Q: What are the two sequences?

A: The target is an archaeal HTH marR-type domain-containing protein: MTKTKIREVLIKESEGNYVFLKGKEKYNFDGISSLKKILSKEKAKILDTIKYKNPTSIYNLSKILNRPFKAVSDDVKLLERYGFIELVKEEVNGRVRHKPIIVVDEMIIHFKI

The starting design is an 80-residue minibinder: SVEDYLASLSARATFSIPQSDMIMKILDKFEEILKLYRKYKKEGSDDLFKQIMENWKELQKLIEEAKEEYEELKAEEAAQ

In silico complex, binder last:
């Protein structure tokens, strides 16, 4: 398993937007506006915080960001759905917590009319 | 044909994940190009073709700016 993943995205008007993972799966975006929601400034800050602050859980992430837990949780689940984050189960003192892990380092976007 | 020429246009951009501002600018520009292209397909005007090509050149400039930022970020990582 490599530590670095490159996310390739093809944006083509006639076919909608597609996200391709090298070698395995593709994710289907519904229009360019959907991709803009996923890559918004707040979502990028979440990804940046996960990469550099290594939060222990979604709750811990929400505390670092000083944002409501539900809002951060919804954003994290969206990023997980589209393959930017994985949630890893960890047991700490008998409690199960989900630690967010960034799985994308780079993004390649192809623009075709 | 002019439509075949437009269909041949492509560009490719590479981003580090923290480049959200540049990604957003580039997506906005491409969305504008797609709106002009949809109008061009309906109206076929030379003015719309010119606007598409002008915006495509602007997209390429934004992609080059993003590439420069990407290279700076990668250089900073390598220096650590």
């Amino acid at each position: 398993m490599t530590k670095t993943k490159i996310r390739e995205v093809l944006i083509k008007e006639s076919e909608g937007n597609y996200v391709f993972l090298k070698g395995k799966e593709k994710y289907n975006f519904d229009g360019i506006s959907s991709l803009k929601k996923i890559l918004s400034k707040e979502k990028a800050k979440i990804l940046d915080t996960i990469k550099y602050k290594n939060p222990t859980s979604i709750y811990n992430l929400s505390k670092i960001l000083n944002r409501p837990f539900k809002a951060v949780s919804d954003d994290v689940k969206l990023l997980e759905r589209y393959g930017f984050i994985e949630l890893v189960k960890e047991e700490v003192n008998g409690r199960v917590r989900h630690k967010p892990i960034i799985v994308v380092d780079e993004m390649i976007i192809h623009f075709k009319i | 044909s002019v439509e075949d020429y437009l269909a041949s246009l492509s560009a490719r951009a590479t981003f580090s994940i923290p480049q959200s501002d540049m990604i957003m600018k580039i997506l906005d520009k491409f969305e504008e190009i797609l709106k002009l292209y949809r109008k061009y397909k309906k109206e076929g005007s030379d003015d719309l073709f010119k606007q598409i090509m002008e915006n495509w050149k602007e997209l390429q400039k934004l992609i080059e700016e993003a590439k420069e930022e990407y290279e700076e970020l990668k250089a900073e990582e390598a220096a650590q």

Q: Where do they meet?

A: The binder's strand pairs with the target's strand around M107 to F111. The binder's second helix lies against target I32, L35 and K36, and its third reaches target F111, I113, E106 and K51. All structures and binding outcomes here are computational estimates, and none has been measured.

Q: Binder loop residue I17 touches target L47, V104 and D105. Is I17M predicted to be the better binder?

A: No, it is predicted comparable. Methionine keeps the backbone hydrogen bond to D105 and trades L47 for target F84 and M107, apparently an even exchange.

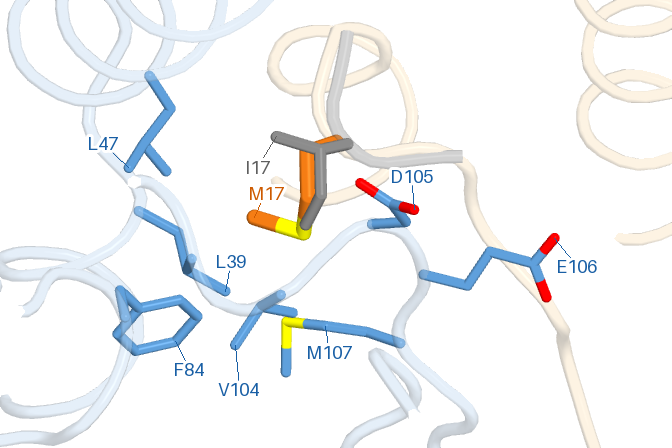
I17M near target L47, F84 and M107, with the old side chain gray, the new one orange and target residues blue. Each close-up shows one of several predicted models, with close polar atoms joined by dashes; the text counts only contacts that most of the models share.

Q: Binder loop residue L9 and second-helix I33 both rest against target I113. Would you expect L9D+I33T to loosen the hold?

A: Yes, it is predicted to loosen. D9 has no lasting target contact, and T33 only grazes I113. Polar replacements probably suit this hydrophobic spot poorly, though neither edit can be blamed individually.

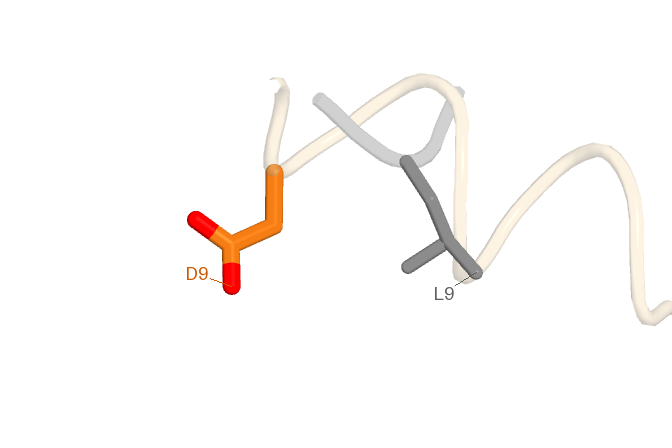
L9D, with the old binder laid onto the new pose and no target residue close enough to draw.

Q: S20, in the binder's second helix, brushes target L39, K41 and A44. With S20P, should we expect improvement?

A: No, expect no meaningful change. Proline settles against A44, perhaps too small a contact to matter.

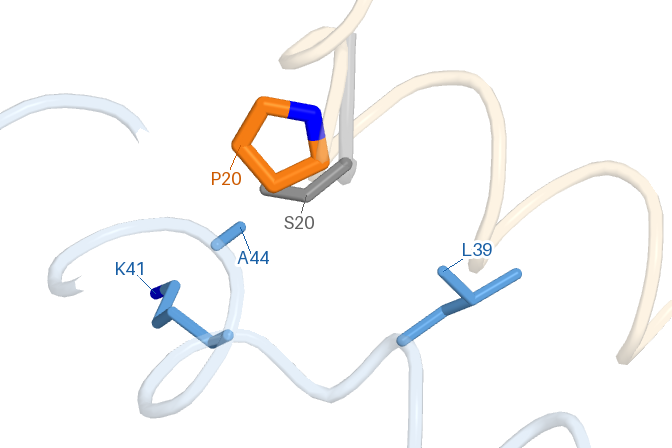
S20P with target L39, K41 and A44.

Q: Binder strand residue A13 hydrogen-bonds to target I109, and third-helix I63 touches target F111. Would ordering A13R+I63L give me a better binder?

A: No, a predicted equivalent. Both contacts survive, probably because the bond runs between backbones and leucine is hydrophobic like isoleucine.

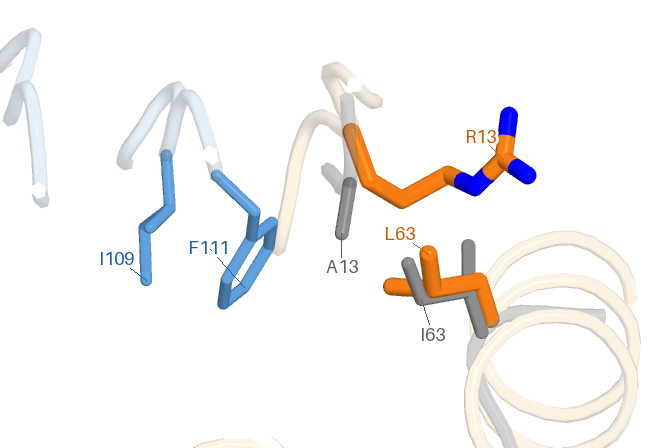
A13R+I63L with target I109 and F111.

Q: E69, in the binder's third helix, has no persistent target contact. Is E69Q predicted to bind better?

A: No, about the same. Glutamine also stays clear of the target, so the lost charge seems unimportant.

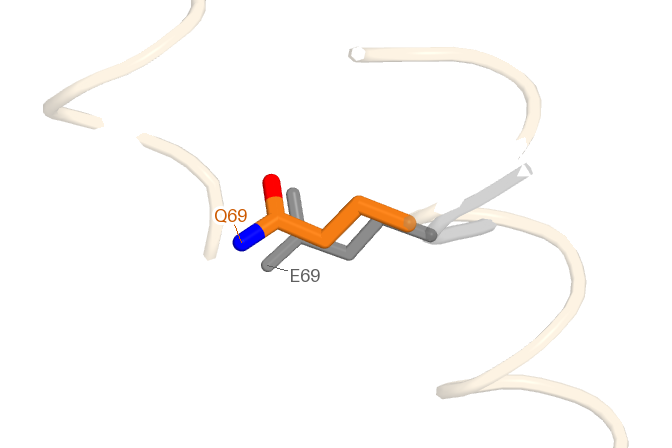
E69Q, with no target residue near enough to show.

Q: Binder I17 touches target L47, V104 and D105, while second-helix L34 touches target E13. Would you expect I17L+L34Y to weaken binding?

A: No, the predicted hold is unchanged. L17 trades L47 for F84 and M107. Y34 hydrogen-bonds to E13's backbone, but binder R38 loses its salt bridge to E13, so gains and losses may cancel.

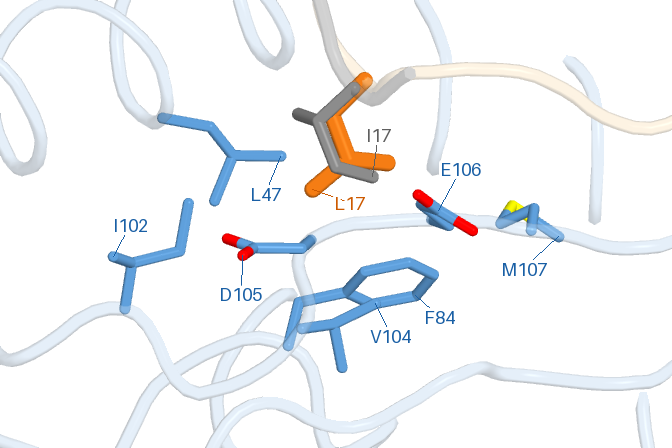
I17L with target residues including L47, F84 and M107.

Q: On the binder's strand, S10 touches target K112 and A11 bonds to target F111's backbone. In its second helix, S20 skims target L39, K41 and A44, and I26 touches F111. Should S10R+A11S+S20Y+I26V improve things?

A: No, expect little difference. Y20 lies against K41 and A44, and the F111 contacts persist. R10 puts a positive charge near K112, possibly offsetting any gain.

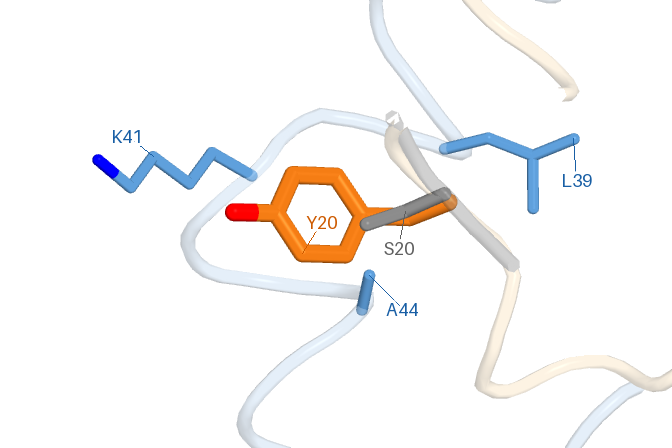
S20Y with target L39, K41 and A44.

Q: Binder D28, in the second helix, forms a salt bridge with target K36. Would ordering D28N get me a better binder?

A: No, an equivalent one is predicted. Asparagine hydrogen-bonds to K36, which appears to be an adequate substitute.

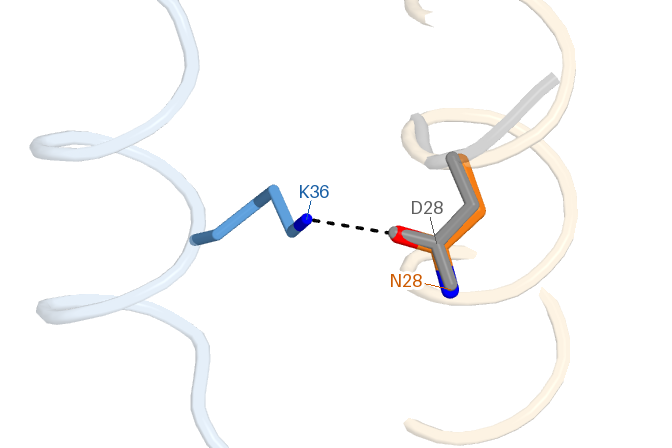
D28N with target K36.

Q: Binder A11 pairs with target F111 across the strands. Is A11S alone predicted to be better?

A: No, it is predicted comparable. The backbone bond remains, as it needs no particular side chain.

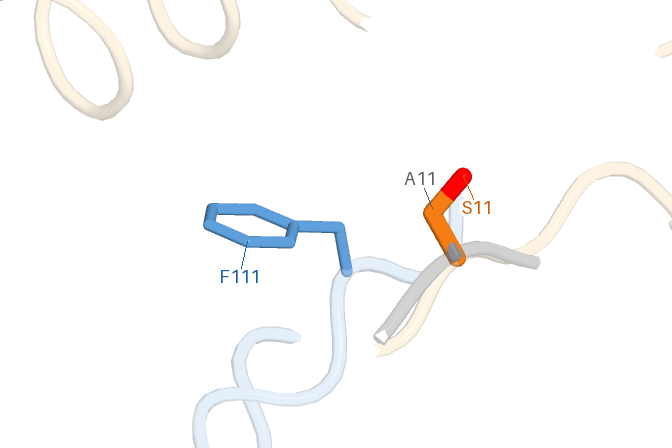
A11S with target F111.

Q: Binder E77, in the third helix, makes a salt bridge with target K51. Would you expect E77S to loosen the grip?

A: No, the modelled grip holds. Serine makes no regular target contact, suggesting that this bridge contributes little.

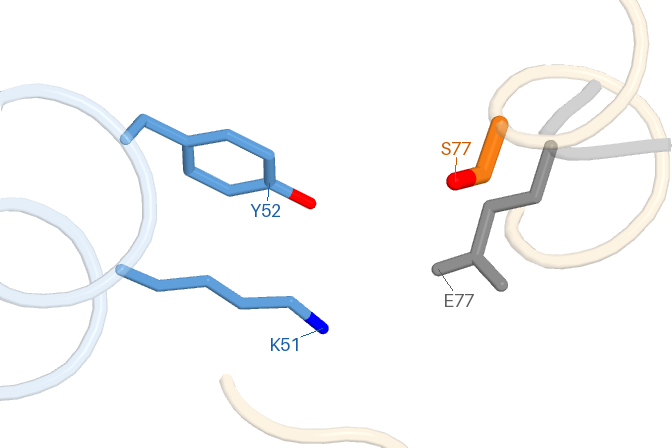
E77S with target K51 and Y52.

Q: Binder L9 touches target I113, and second-helix I23 grazes target L39 and I109. If we introduce L9Q+I23R, should the binder improve?

A: No, expect no real change. Q9 only brushes target F111, K112 and I113, while R23 lies against L39 and I109, probably through its hydrocarbon stem. Position 9 can apparently lose its leucine, at least in this combination.

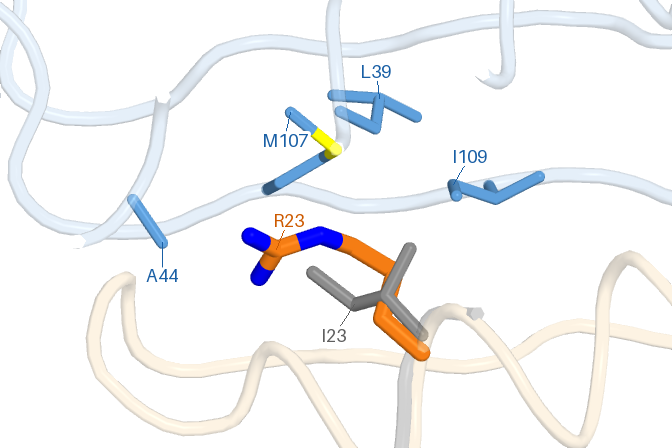
I23R with target L39, A44, M107 and I109.

Q: The starting design is still the current lead, and its loop residue P18 makes only slight contact with target D48. Would ordering P18R give me a better binder?

A: Yes, a better one is predicted, and it becomes the current lead. Arginine forms a salt bridge with D48 and touches target Y52. Its reach and positive charge likely suit this acidic spot.

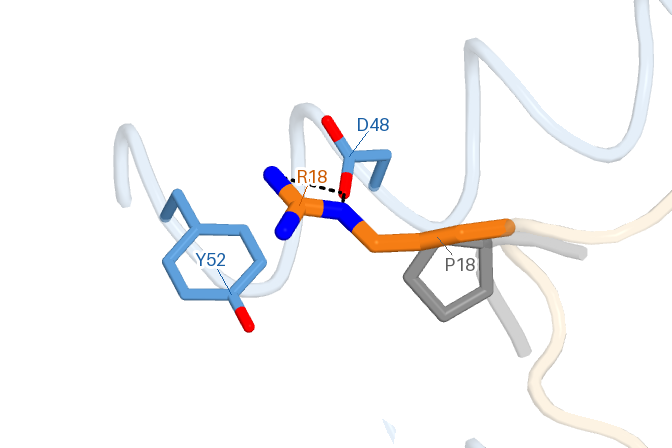
P18R with target D48 and Y52.

Q: Binder L27, in the second helix, nestles against target I32, L35 and K36. Is L27R predicted to beat the current lead?

A: No, it is predicted far worse. Arginine still touches I32 and K36 but loses L35, and binder I63 loses target F111. A charge in this hydrophobic patch, beside a lysine, is the likely problem.

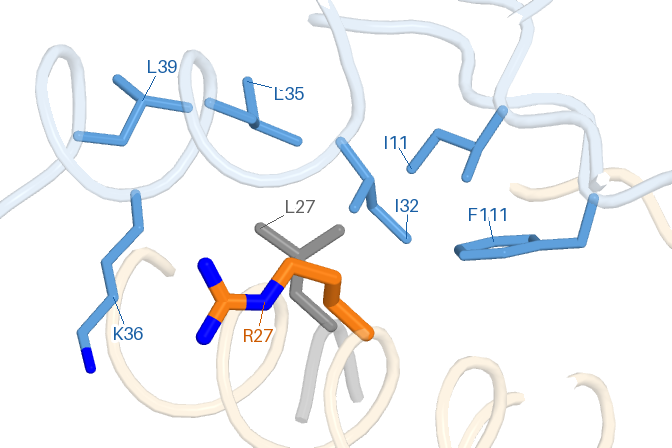
L27R with target residues including I32, L35 and K36.

Q: Binder strand residue R12 touches target H110, and I17 touches target L47 and D105. Third-helix L59 and Q60 make no lasting target contact. Would you expect R12E+I17M+L59F+Q60E to loosen the hold?

A: No, it is predicted to tighten, making this variant the current lead. E12 hydrogen-bonds to H110, M17 adds target L39, F84 and M107, and F59 reaches target F111, while E60 stays clear. The extra packing and hydrogen bond may help, but no edit earns separate credit, and I17M alone is neutral in the starting design.

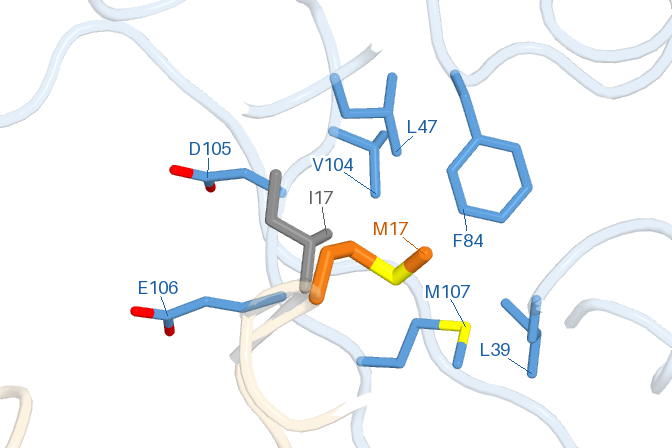
I17M with target residues including L39, L47, F84 and M107.

Q: Binder E12 now bonds to target H110, and second-helix M24 touches target K36, L39 and S40. With E12Q+M24I, should we expect improvement?

A: Yes, improvement is expected, and this becomes the current lead. Q12 keeps the H110 bond without a charge. I24 touches only L39, while binder S20 settles against L39 and S40, and R18 lies closer against target D48 but leaves Y52. The helix may seat better, though the contacts don't show which edit is responsible.

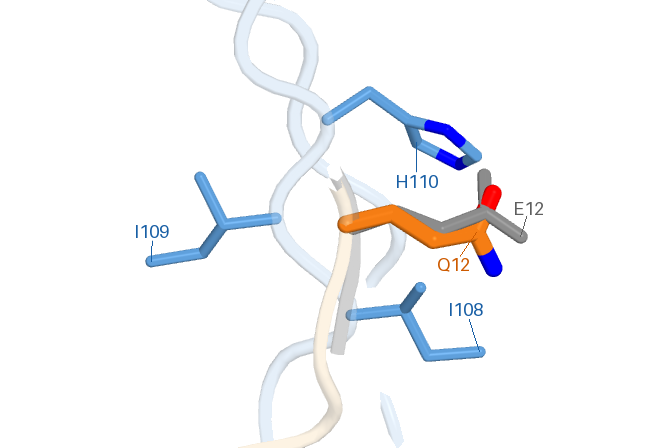
E12Q with target I108, I109 and H110.

Q: Binder I24 rests against target L39. Would ordering I24V give me a better binder?

A: No, a predicted equivalent, so I24 stays. Valine also reaches L39, and the smaller branched side chain seems sufficient.

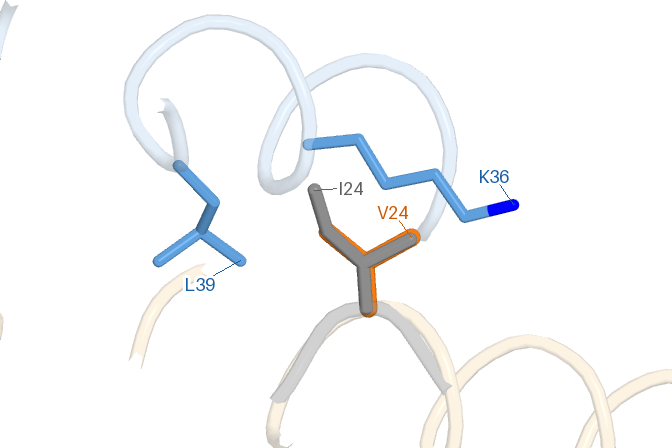
I24V with target K36 and L39.

Q: Which design is best overall?

A: The current lead, carrying R12Q+I17M+P18R+M24I+L59F+Q60E. It is predicted to bind far better than the start, with a confidently modelled interface.

Its sequence is: SVEDYLASLSAQATFSMRQSDMIIKILDKFEEILKLYRKYKKEGSDDLFKQIMENWKEFEKLIEEAKEEYEELKAEEAAQ

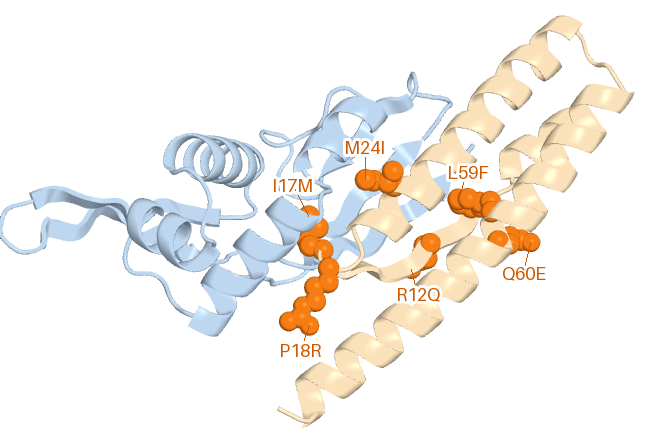
The final complex, with the target pale blue, the binder pale orange and side chains that differ from the start as orange spheres.

Q: What does this target want from a binder?

A: The predictions favor a paired strand flanked by hydrophobic packing. Binder positions 11, 13, 15 and 17 supply backbone hydrogen bonds, and 11, 13 and 17 tolerate the substitutions tried. Leucine at binder 27 suits target I32 and L35, while hydrophobic or aromatic residues at binder 26, 30, 34, 37, 56, 59 and 63 cover target F111 and I113.

Arginine at binder 18, facing target D48, is the clearest single predicted gain. Glutamine at 12 for target H110, methionine at 17, isoleucine at 24 and phenylalanine at 59 belong to favored combinations, with individual benefits unresolved. The salt bridges from binder 28 and 77 each appear dispensable. The predictions argue against combining L9D with I33T, and most strongly against arginine at 27.